Point mutations in a minibinder against a Methylocystis PAS domain-containing protein

The target is a PAS domain-containing protein from Methylocystis.

Target sequence: MRNKVSRELFAYWDALRGARAAPERACFNPGAISAILADTFLIEVDAEGLFPLRVVGTRVNAIRGAELKGTSFLDLWRQEDRQSVHAALVAVVDGVAPLVGGARMRAPGDAQVDLEFLLLPMRHFGKTHSRVLGAISPARAVEWMAAGGASPLEFLSMRIVDAAQAVPLQPPAQSSRRPRLVISNPEKS

Starting binder sequence: MSGGGSPALQAFKAEKRAELAAYDRKYQQMKADLKADFDRKMAAARGSSRRVRADIKRDYSRRHDDLLDQYVVALDNYDRLINL

Computed backbone of the complex, before any changes:
Amino acid sequence: MRNKVSRELFAYWDALRGARAAPERACFNPGAISAILADTFLIEVDAEGLFPLRVVGTRVNAIRGAELKGTSFLDLWRQEDRQSVHAALVAVVDGVAPLVGGARMRAPGDAQVDLEFLLLPMRHFGKTHSRVLGAISPARAVEWMAAGGASPLEFLSMRIVDAAQAVPLQPPAQSSRRPRLVISNPEKS
Amino acid sequence: MSGGGSPALQAFKAEKRAELAAYDRKYQQMKADLKADFDRKMAAARGSSRRVRADIKRDYSRRHDDLLDQYVVALDNYDRLINL
């Protein structure tokens, strides 16, 4: 993850889940991440596979200049990319794993704005009716100036993040044979 | 007077922080009331079928989730006002 919003949301999500693969939605404390809520959204995993948006941050709404609550997350994307985005959502839900990807939107005046998106599994009702917590952000906050009238998002890339291997090894300070390397390098494993 | 934040701006932000604090208290109370209602329904359903108890749990989870969604929206809006 490269963008500050993605790193902050992931750090919160990772702390919230502890040793579990994903946290419960009911344990979510939005006050802990109030500064980035505008860049976040919550997706419902529905039986019809429409993935409707339940909550949408104000900067995410600004991408379309409209209230996106109740619309499909897939509707944000170019028609030709929706199958790839659908596959990303399925991978997050079925694999119970974080996913980070690259997107692009074309701003007024033909400027291109590269975006990073993050999708995080959330449990709802214990396991089956899952939610997906997400964020989308540019590398620099000033790039949001292209809000409203932007083109549909273009899907560029995705990768699964192995959050389970980021679990810290520290609490047992006992000197045993200890490979400490993992603690400082969360990145590309 | 432009750089330091005017007294009027500081008073506005203080007002919005107070409004958010009141919202937080109301949210916590509504959450507690929802949990108490759920506990009563589950106690009354002791000995009921698994399906009946599952329906009570599903309704509680839905209502709790809706309340949390509303709170997230409120926090997003207040954060923008408080950090003008």

All structures and outcomes described here are computed predictions, and none has been tested in the laboratory.

The first design makes the mutation D76W in the binder's second helix, where Asp76 rests against target Leu37, Ala38 and Thr58 and hydrogen-bonds to the side chain and backbone of Thr58. It scores far below the starting binder. No reliable binding pose emerges, possibly because tryptophan is too bulky for the site and cannot accept hydrogen bonds as a carboxylate does.

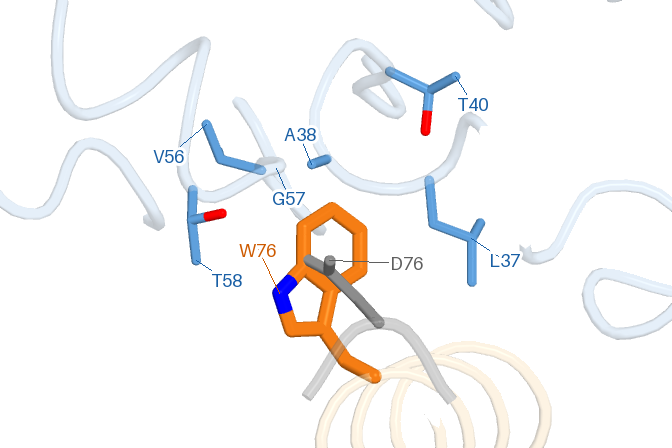
D76W near target Leu37, Ala38 and Thr58, with the old side chain gray, the new one orange and target residues blue. The close-ups each come from a single predicted structure, whose polar contacts are dashed; the description keeps to bonds found in a majority of the models.

D69T, also made in the starting binder, replaces a second-helix aspartate that forms salt bridges with target Arg25 and Arg54 and touches Val55. The result is a better predicted binder and becomes the working design. Thr69 only grazes target Arg54, Val55 and Lys69, but the pose shifts. Binder Tyr27, Gln28 and Phe38, all in the first helix, now reach target Pro30, Asn29 and Phe125 respectively, while the second helix gives up some packing. The gain may come from this reseating more than from threonine's own contacts.

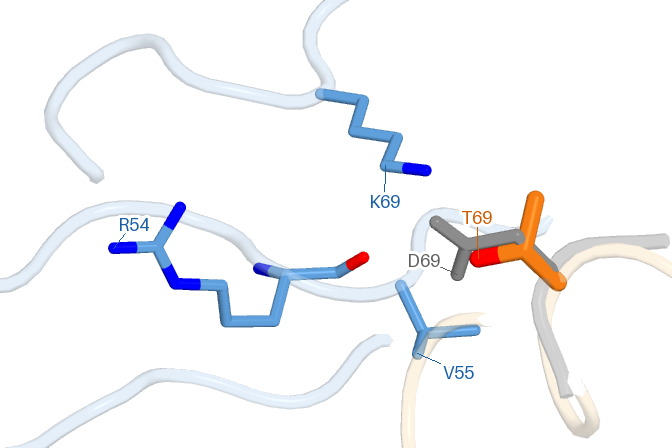
D69T with target Arg54, Val55 and Lys69, the old binder overlaid on the new pose.

D79I changes an aspartate near the binder's C-terminus that has no consistent target contact in the working design. The calculation strongly disfavors it and yields no dependable pose. The contacts do not explain this loss.

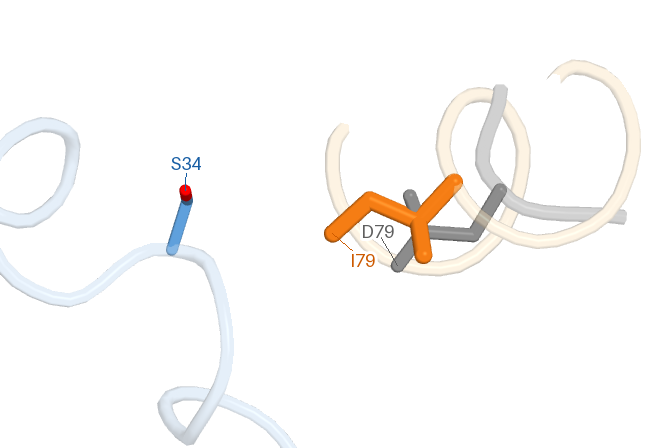
D79I near target Ser34, with the variant overlaid on the earlier pose.

Binder Asp65 forms salt bridges with target Arg25 and Arg131 and lies against Arg54 and Val55. Lengthening it with D65E is predicted to destabilize the complex greatly. Glu65 keeps the bridge to Arg131 and touches target Leu42, Arg54 and Val55, but no longer pairs with Arg25. Binder Arg62 also loses its salt bridge to target Glu44. Since the charge is unchanged, the position of the carboxylate probably matters.

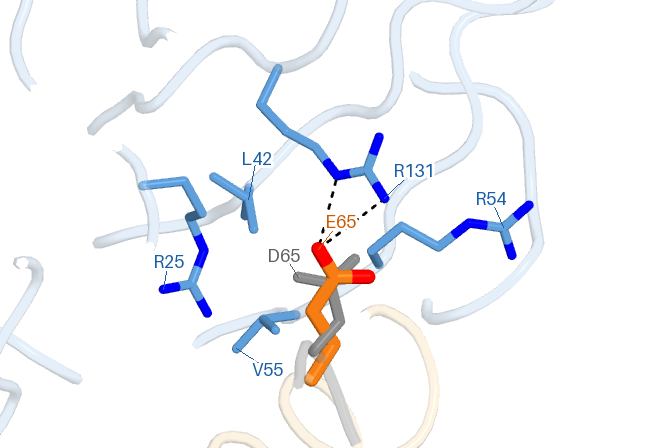
D65E among target Arg25, Leu42, Arg54, Val55 and Arg131.

In the first helix, F38I replaces a phenylalanine that lies against target Phe125. This design scores about level with the working design, which stays as it is. Ile38 also touches Phe125, suggesting that the contact does not require an aromatic ring.

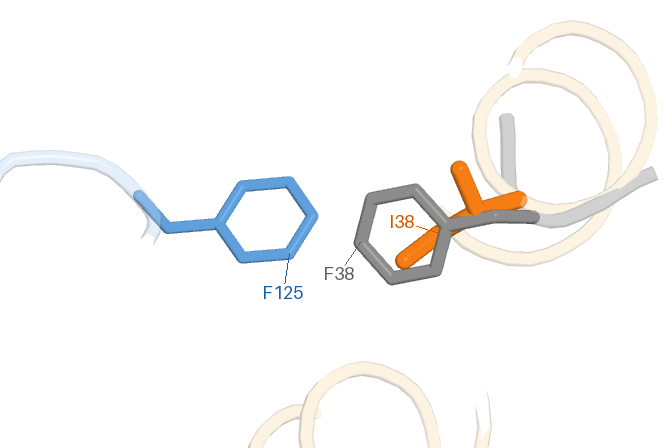
F38I beside target Phe125.

L75N puts a polar amide in place of a second-helix leucine that contacts target Ser34 and Leu37. The mutation is predicted to stabilize the complex and is carried forward, making the working design D69T+L75N. Asn75 still touches both residues and adds hydrogen bonds to the side chain and backbone of Ser34. Asparagine is close to leucine in shape, so it likely preserves the fit while satisfying polar groups that leucine could only cover.

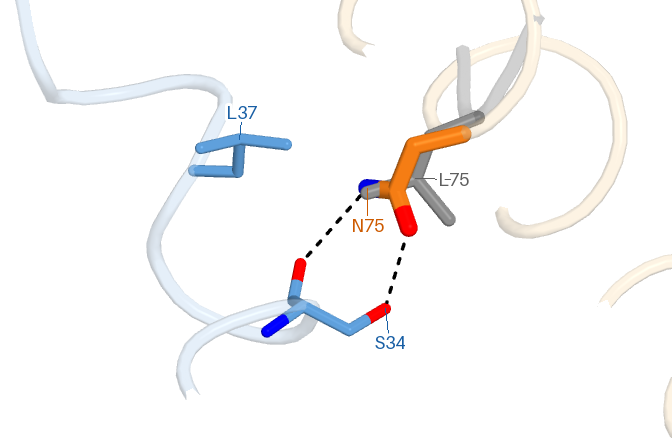
L75N beside target Ser34 and Leu37.

D76P alters binder Asp76, which now touches and hydrogen-bonds to target Thr58. The variant is a poorer predicted binder than the working design. Pro76 hardly reaches Thr58, and binder Asn75 loses its hold on target Ser34, although binder Asp79 gains a salt bridge to target Arg59. Proline lacks both the carboxylate and a backbone amide hydrogen, so it may distort this turn of the helix as well as removing the bond to Thr58.

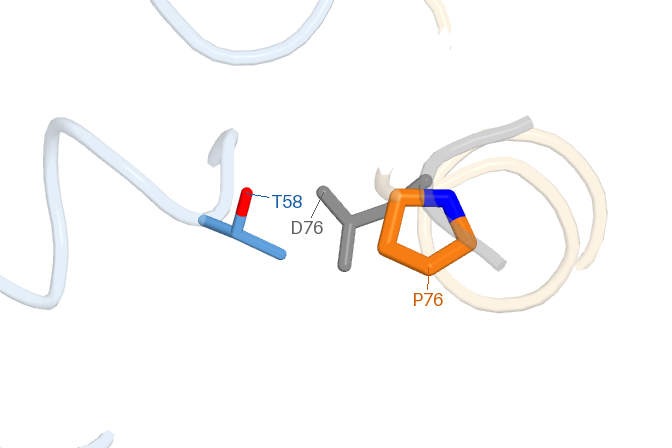
D76P beside target Thr58.

D65K reverses the charge of binder Asp65, which pairs with target Arg25 and Arg131 and contacts Arg54. It scores far below the working design, and the binder cannot be placed with confidence. Repulsion between the lysine and this cluster of arginines is the likely cause.

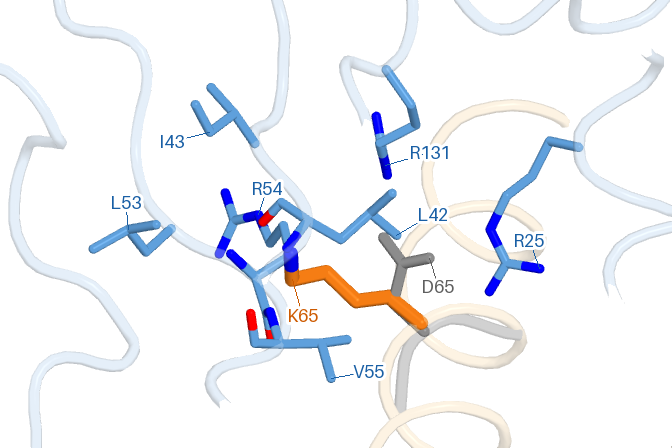
D65K overlaid on the earlier pose, with target residues including Arg25, Arg54 and Arg131.

Binder Val72, in the second helix, sits against target Leu37, and V72D exchanges it for a short acidic residue. The complex is predicted to be much less stable. The binder adopts a different pose in which Asp72 has no lasting target contact. A carboxylate is costly to strip of water beside a leucine, which may be why the earlier arrangement is abandoned.

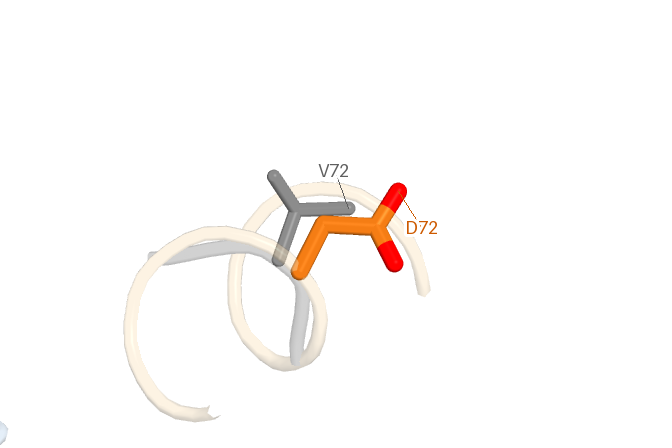
V72D with the old binder overlaid on the new pose and no target residue near enough to draw.

D65N keeps the shape of binder Asp65 but removes the charge that pairs it with target Arg25 and Arg131. This design is a far poorer predicted binder, with no well-defined pose. Taken with the glutamate and lysine variants, it suggests that the site needs both a negative charge and a short side chain.

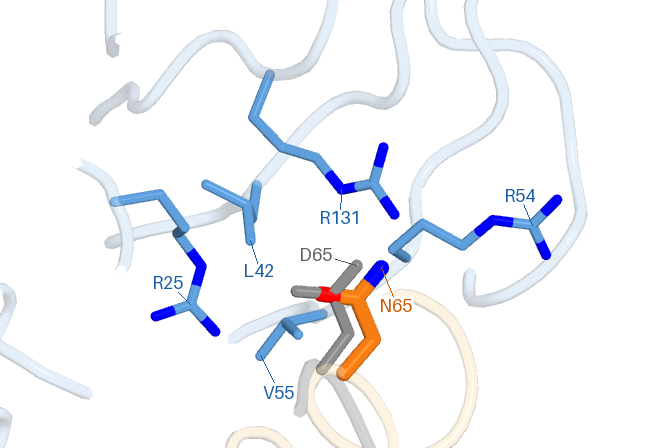
D65N overlaid on the earlier pose, with target Arg25, Leu42, Arg54, Val55 and Arg131.

T69S removes a methyl group from binder Thr69, which in the working design hydrogen-bonds to the backbone of target Arg54. The calculation has no clear preference, and threonine is retained. Ser69 touches target Val55 and hydrogen-bonds to target Lys69, apparently trading one modest interaction for another.

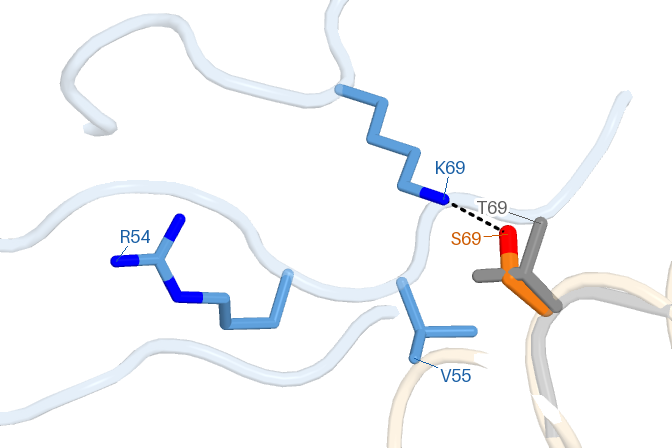
T69S near target Arg54, Val55 and Lys69.

F38D places an acid where binder Phe38 meets target Phe125. Predicted stability is essentially unchanged, and the mutation is not kept. Asp38 makes no persistent contact with the target, so the packing at this position appears to contribute little, consistent with the isoleucine variant.

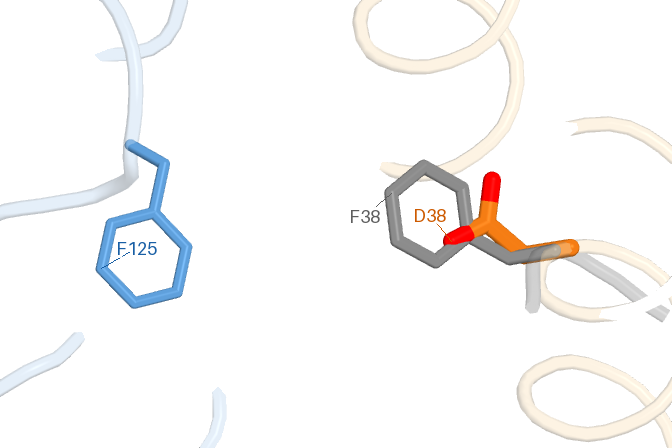
F38D shown with target Phe125.

Y71W enlarges the ring of binder Tyr71, which lies across target Pro30, Gly31 and Leu37. The design scores below the working design. Trp71 keeps those contacts and also reaches target Ser34, but binder Asn75 loses its hydrogen bond to the Ser34 side chain, and binder Gln28 its bond to target Asn29. The larger ring may disturb the neighboring polar pairs by more than its added packing repays.

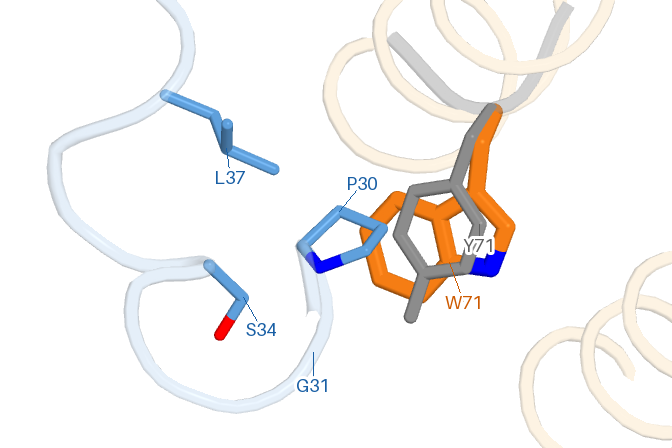
Y71W against target Pro30, Gly31, Ser34 and Leu37.

T69L substitutes a larger, nonpolar side chain for the binder threonine that bonds to the backbone of target Arg54. It is neither favored nor disfavored, so Thr69 stays. Leu69 rests on target Val55 and Lys69, while binder Val72 loses contact with target Leu37 and binder Asn75 loses its bond to the side chain of target Ser34. With threonine, serine and leucine all comparable, the earlier gain here probably came from removing the aspartate.

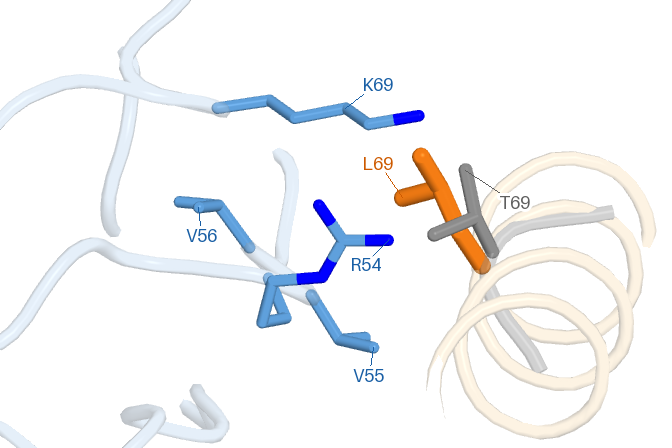
T69L near target Arg54, Val55, Val56 and Lys69.

Y27F removes the hydroxyl from a first-helix tyrosine that leans on target Pro30. The variant is about as good a predicted binder as the working design and is not adopted. Phe27 still meets Pro30, so the hydroxyl seems dispensable. The pose shifts, with binder Lys31 gaining hydrogen bonds to the backbone of target Ala26 and Phe28 as binder His64 leaves Ala26.

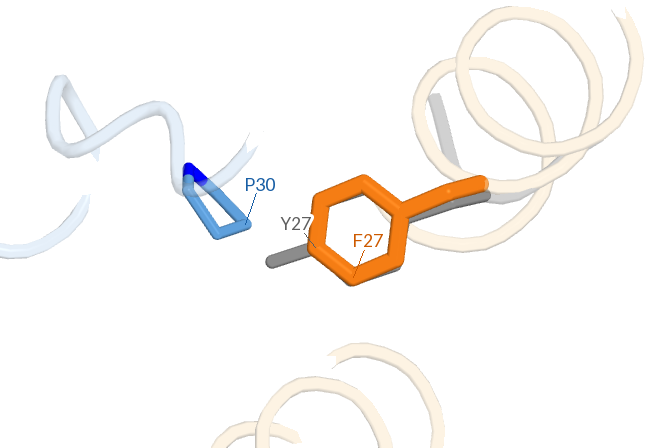
Y27F beside target Pro30.

H64E introduces an acid at a second-helix position where histidine touches target Arg25 and Ala26. The calculation favors it, and the working design becomes D69T+L75N+H64E. Glu64 lies along Arg25, forms a salt bridge with it and hydrogen-bonds to target His124. Binder Lys31 gains bonds to the backbone of target Ala26 and Phe28, while binder Asp65 loses its bridge to target Arg131. Because the same Lys31 bonds brought no net gain with Y27F, the glutamate's own interactions with this basic patch are the more plausible explanation.

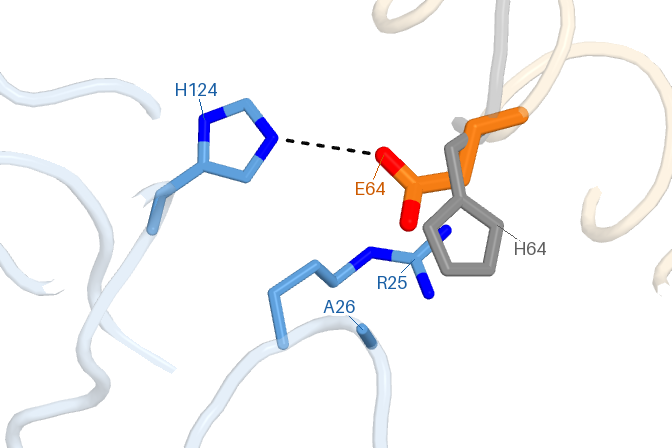
H64E with target Arg25, Ala26 and His124.

V72E replaces binder Val72, now in contact with target Leu37 and Gly57. It is predicted to destabilize the complex. Glu72 keeps those contacts, reaches target Ala38 and hydrogen-bonds to Thr58, and binder Asp76 gains a salt bridge to target Arg59. Farther along the helix, however, binder Ser61 loses its hydrogen bond to target His124, and binder Asp65 its bridge to target Arg54. Glutamate may be long enough to find polar partners that aspartate could not, but either acid seems to seat the helix less well than valine.

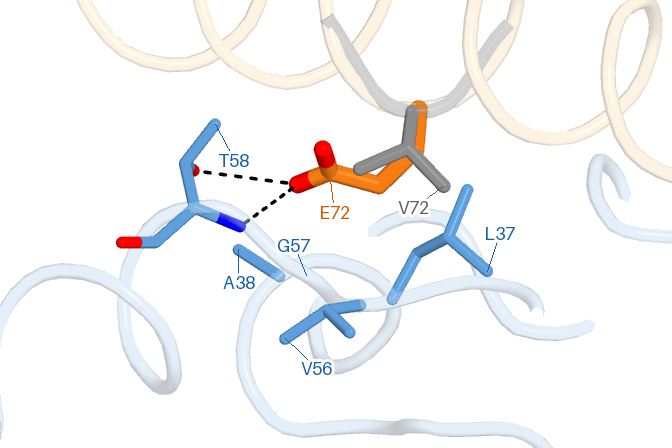
V72E near target Leu37, Ala38, Gly57 and Thr58, the old binder overlaid on the new pose.

L68R puts a long, positively charged side chain in place of binder Leu68, which nestles against target Phe28, Pro30 and Val55. The design scores far below the working design. The binder moves to a different pose, and Arg68 finds no stable partner. Arginine is probably ill suited to this nonpolar patch, particularly with the target's own arginines nearby.

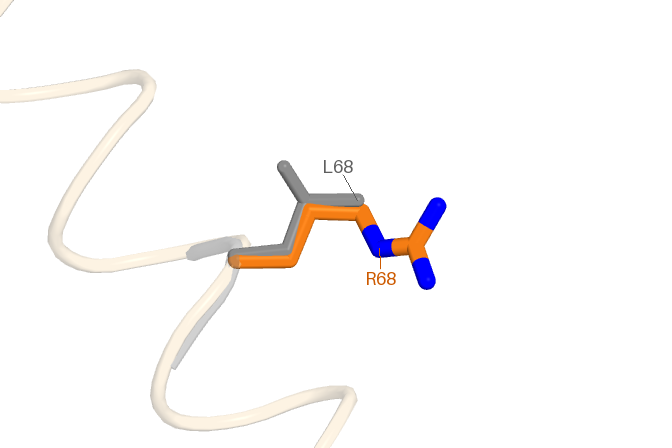
L68R with the old binder overlaid on the new pose and no target residue within drawing range.

The best design overall is D69T+L75N+H64E, which scores far above the starting binder and has a confidently predicted interface.

Final binder sequence: MSGGGSPALQAFKAEKRAELAAYDRKYQQMKADLKADFDRKMAAARGSSRRVRADIKRDYSRREDDLLTQYVVANDNYDRLINL

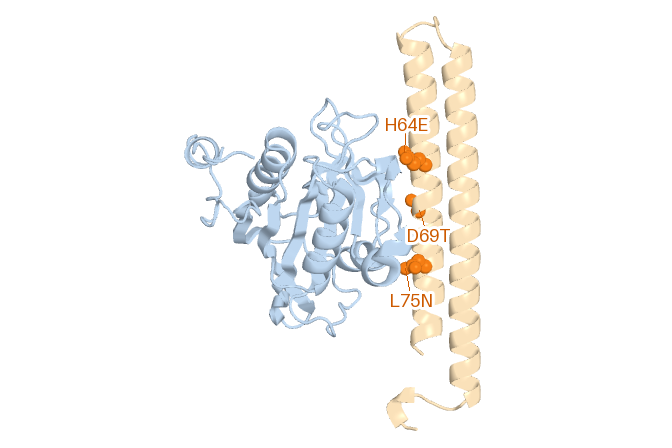
The final complex, with the target pale blue, the binder pale orange and the side chains that differ from the start as orange spheres.

Against this target, the predictions favor a helix that presents acidic, nonpolar and hydrogen-bonding side chains in succession. The acidic stretch faces target Arg25, Arg54 and His124, with glutamate preferred to histidine at binder position 64 and aspartate strongly preferred at 65. In the middle, binder Leu68, Tyr71 and Val72 cover the nonpolar surface around target Phe28, Pro30, Leu37 and Val55. Beyond them, the short polar side chains of binder Asn75 and Asp76 hydrogen-bond to target Ser34 and Thr58. The first helix adds contacts that tolerate the changes tried at positions 27 and 38, and binder position 69 accepts uncharged residues from serine to leucine.

The predictions argue against lengthening, neutralizing or reversing the acid at binder position 65, and against aspartate at 69, even though it forms salt bridges there. They also disfavor arginine at 68, acids at 72, tryptophan at 71 or 76, proline at 76 and, for no evident reason, isoleucine at 79. Extra contacts at one position are not enough by themselves, as Y71W and V72E show, so each mutation is best judged by its predicted effect along the whole interface.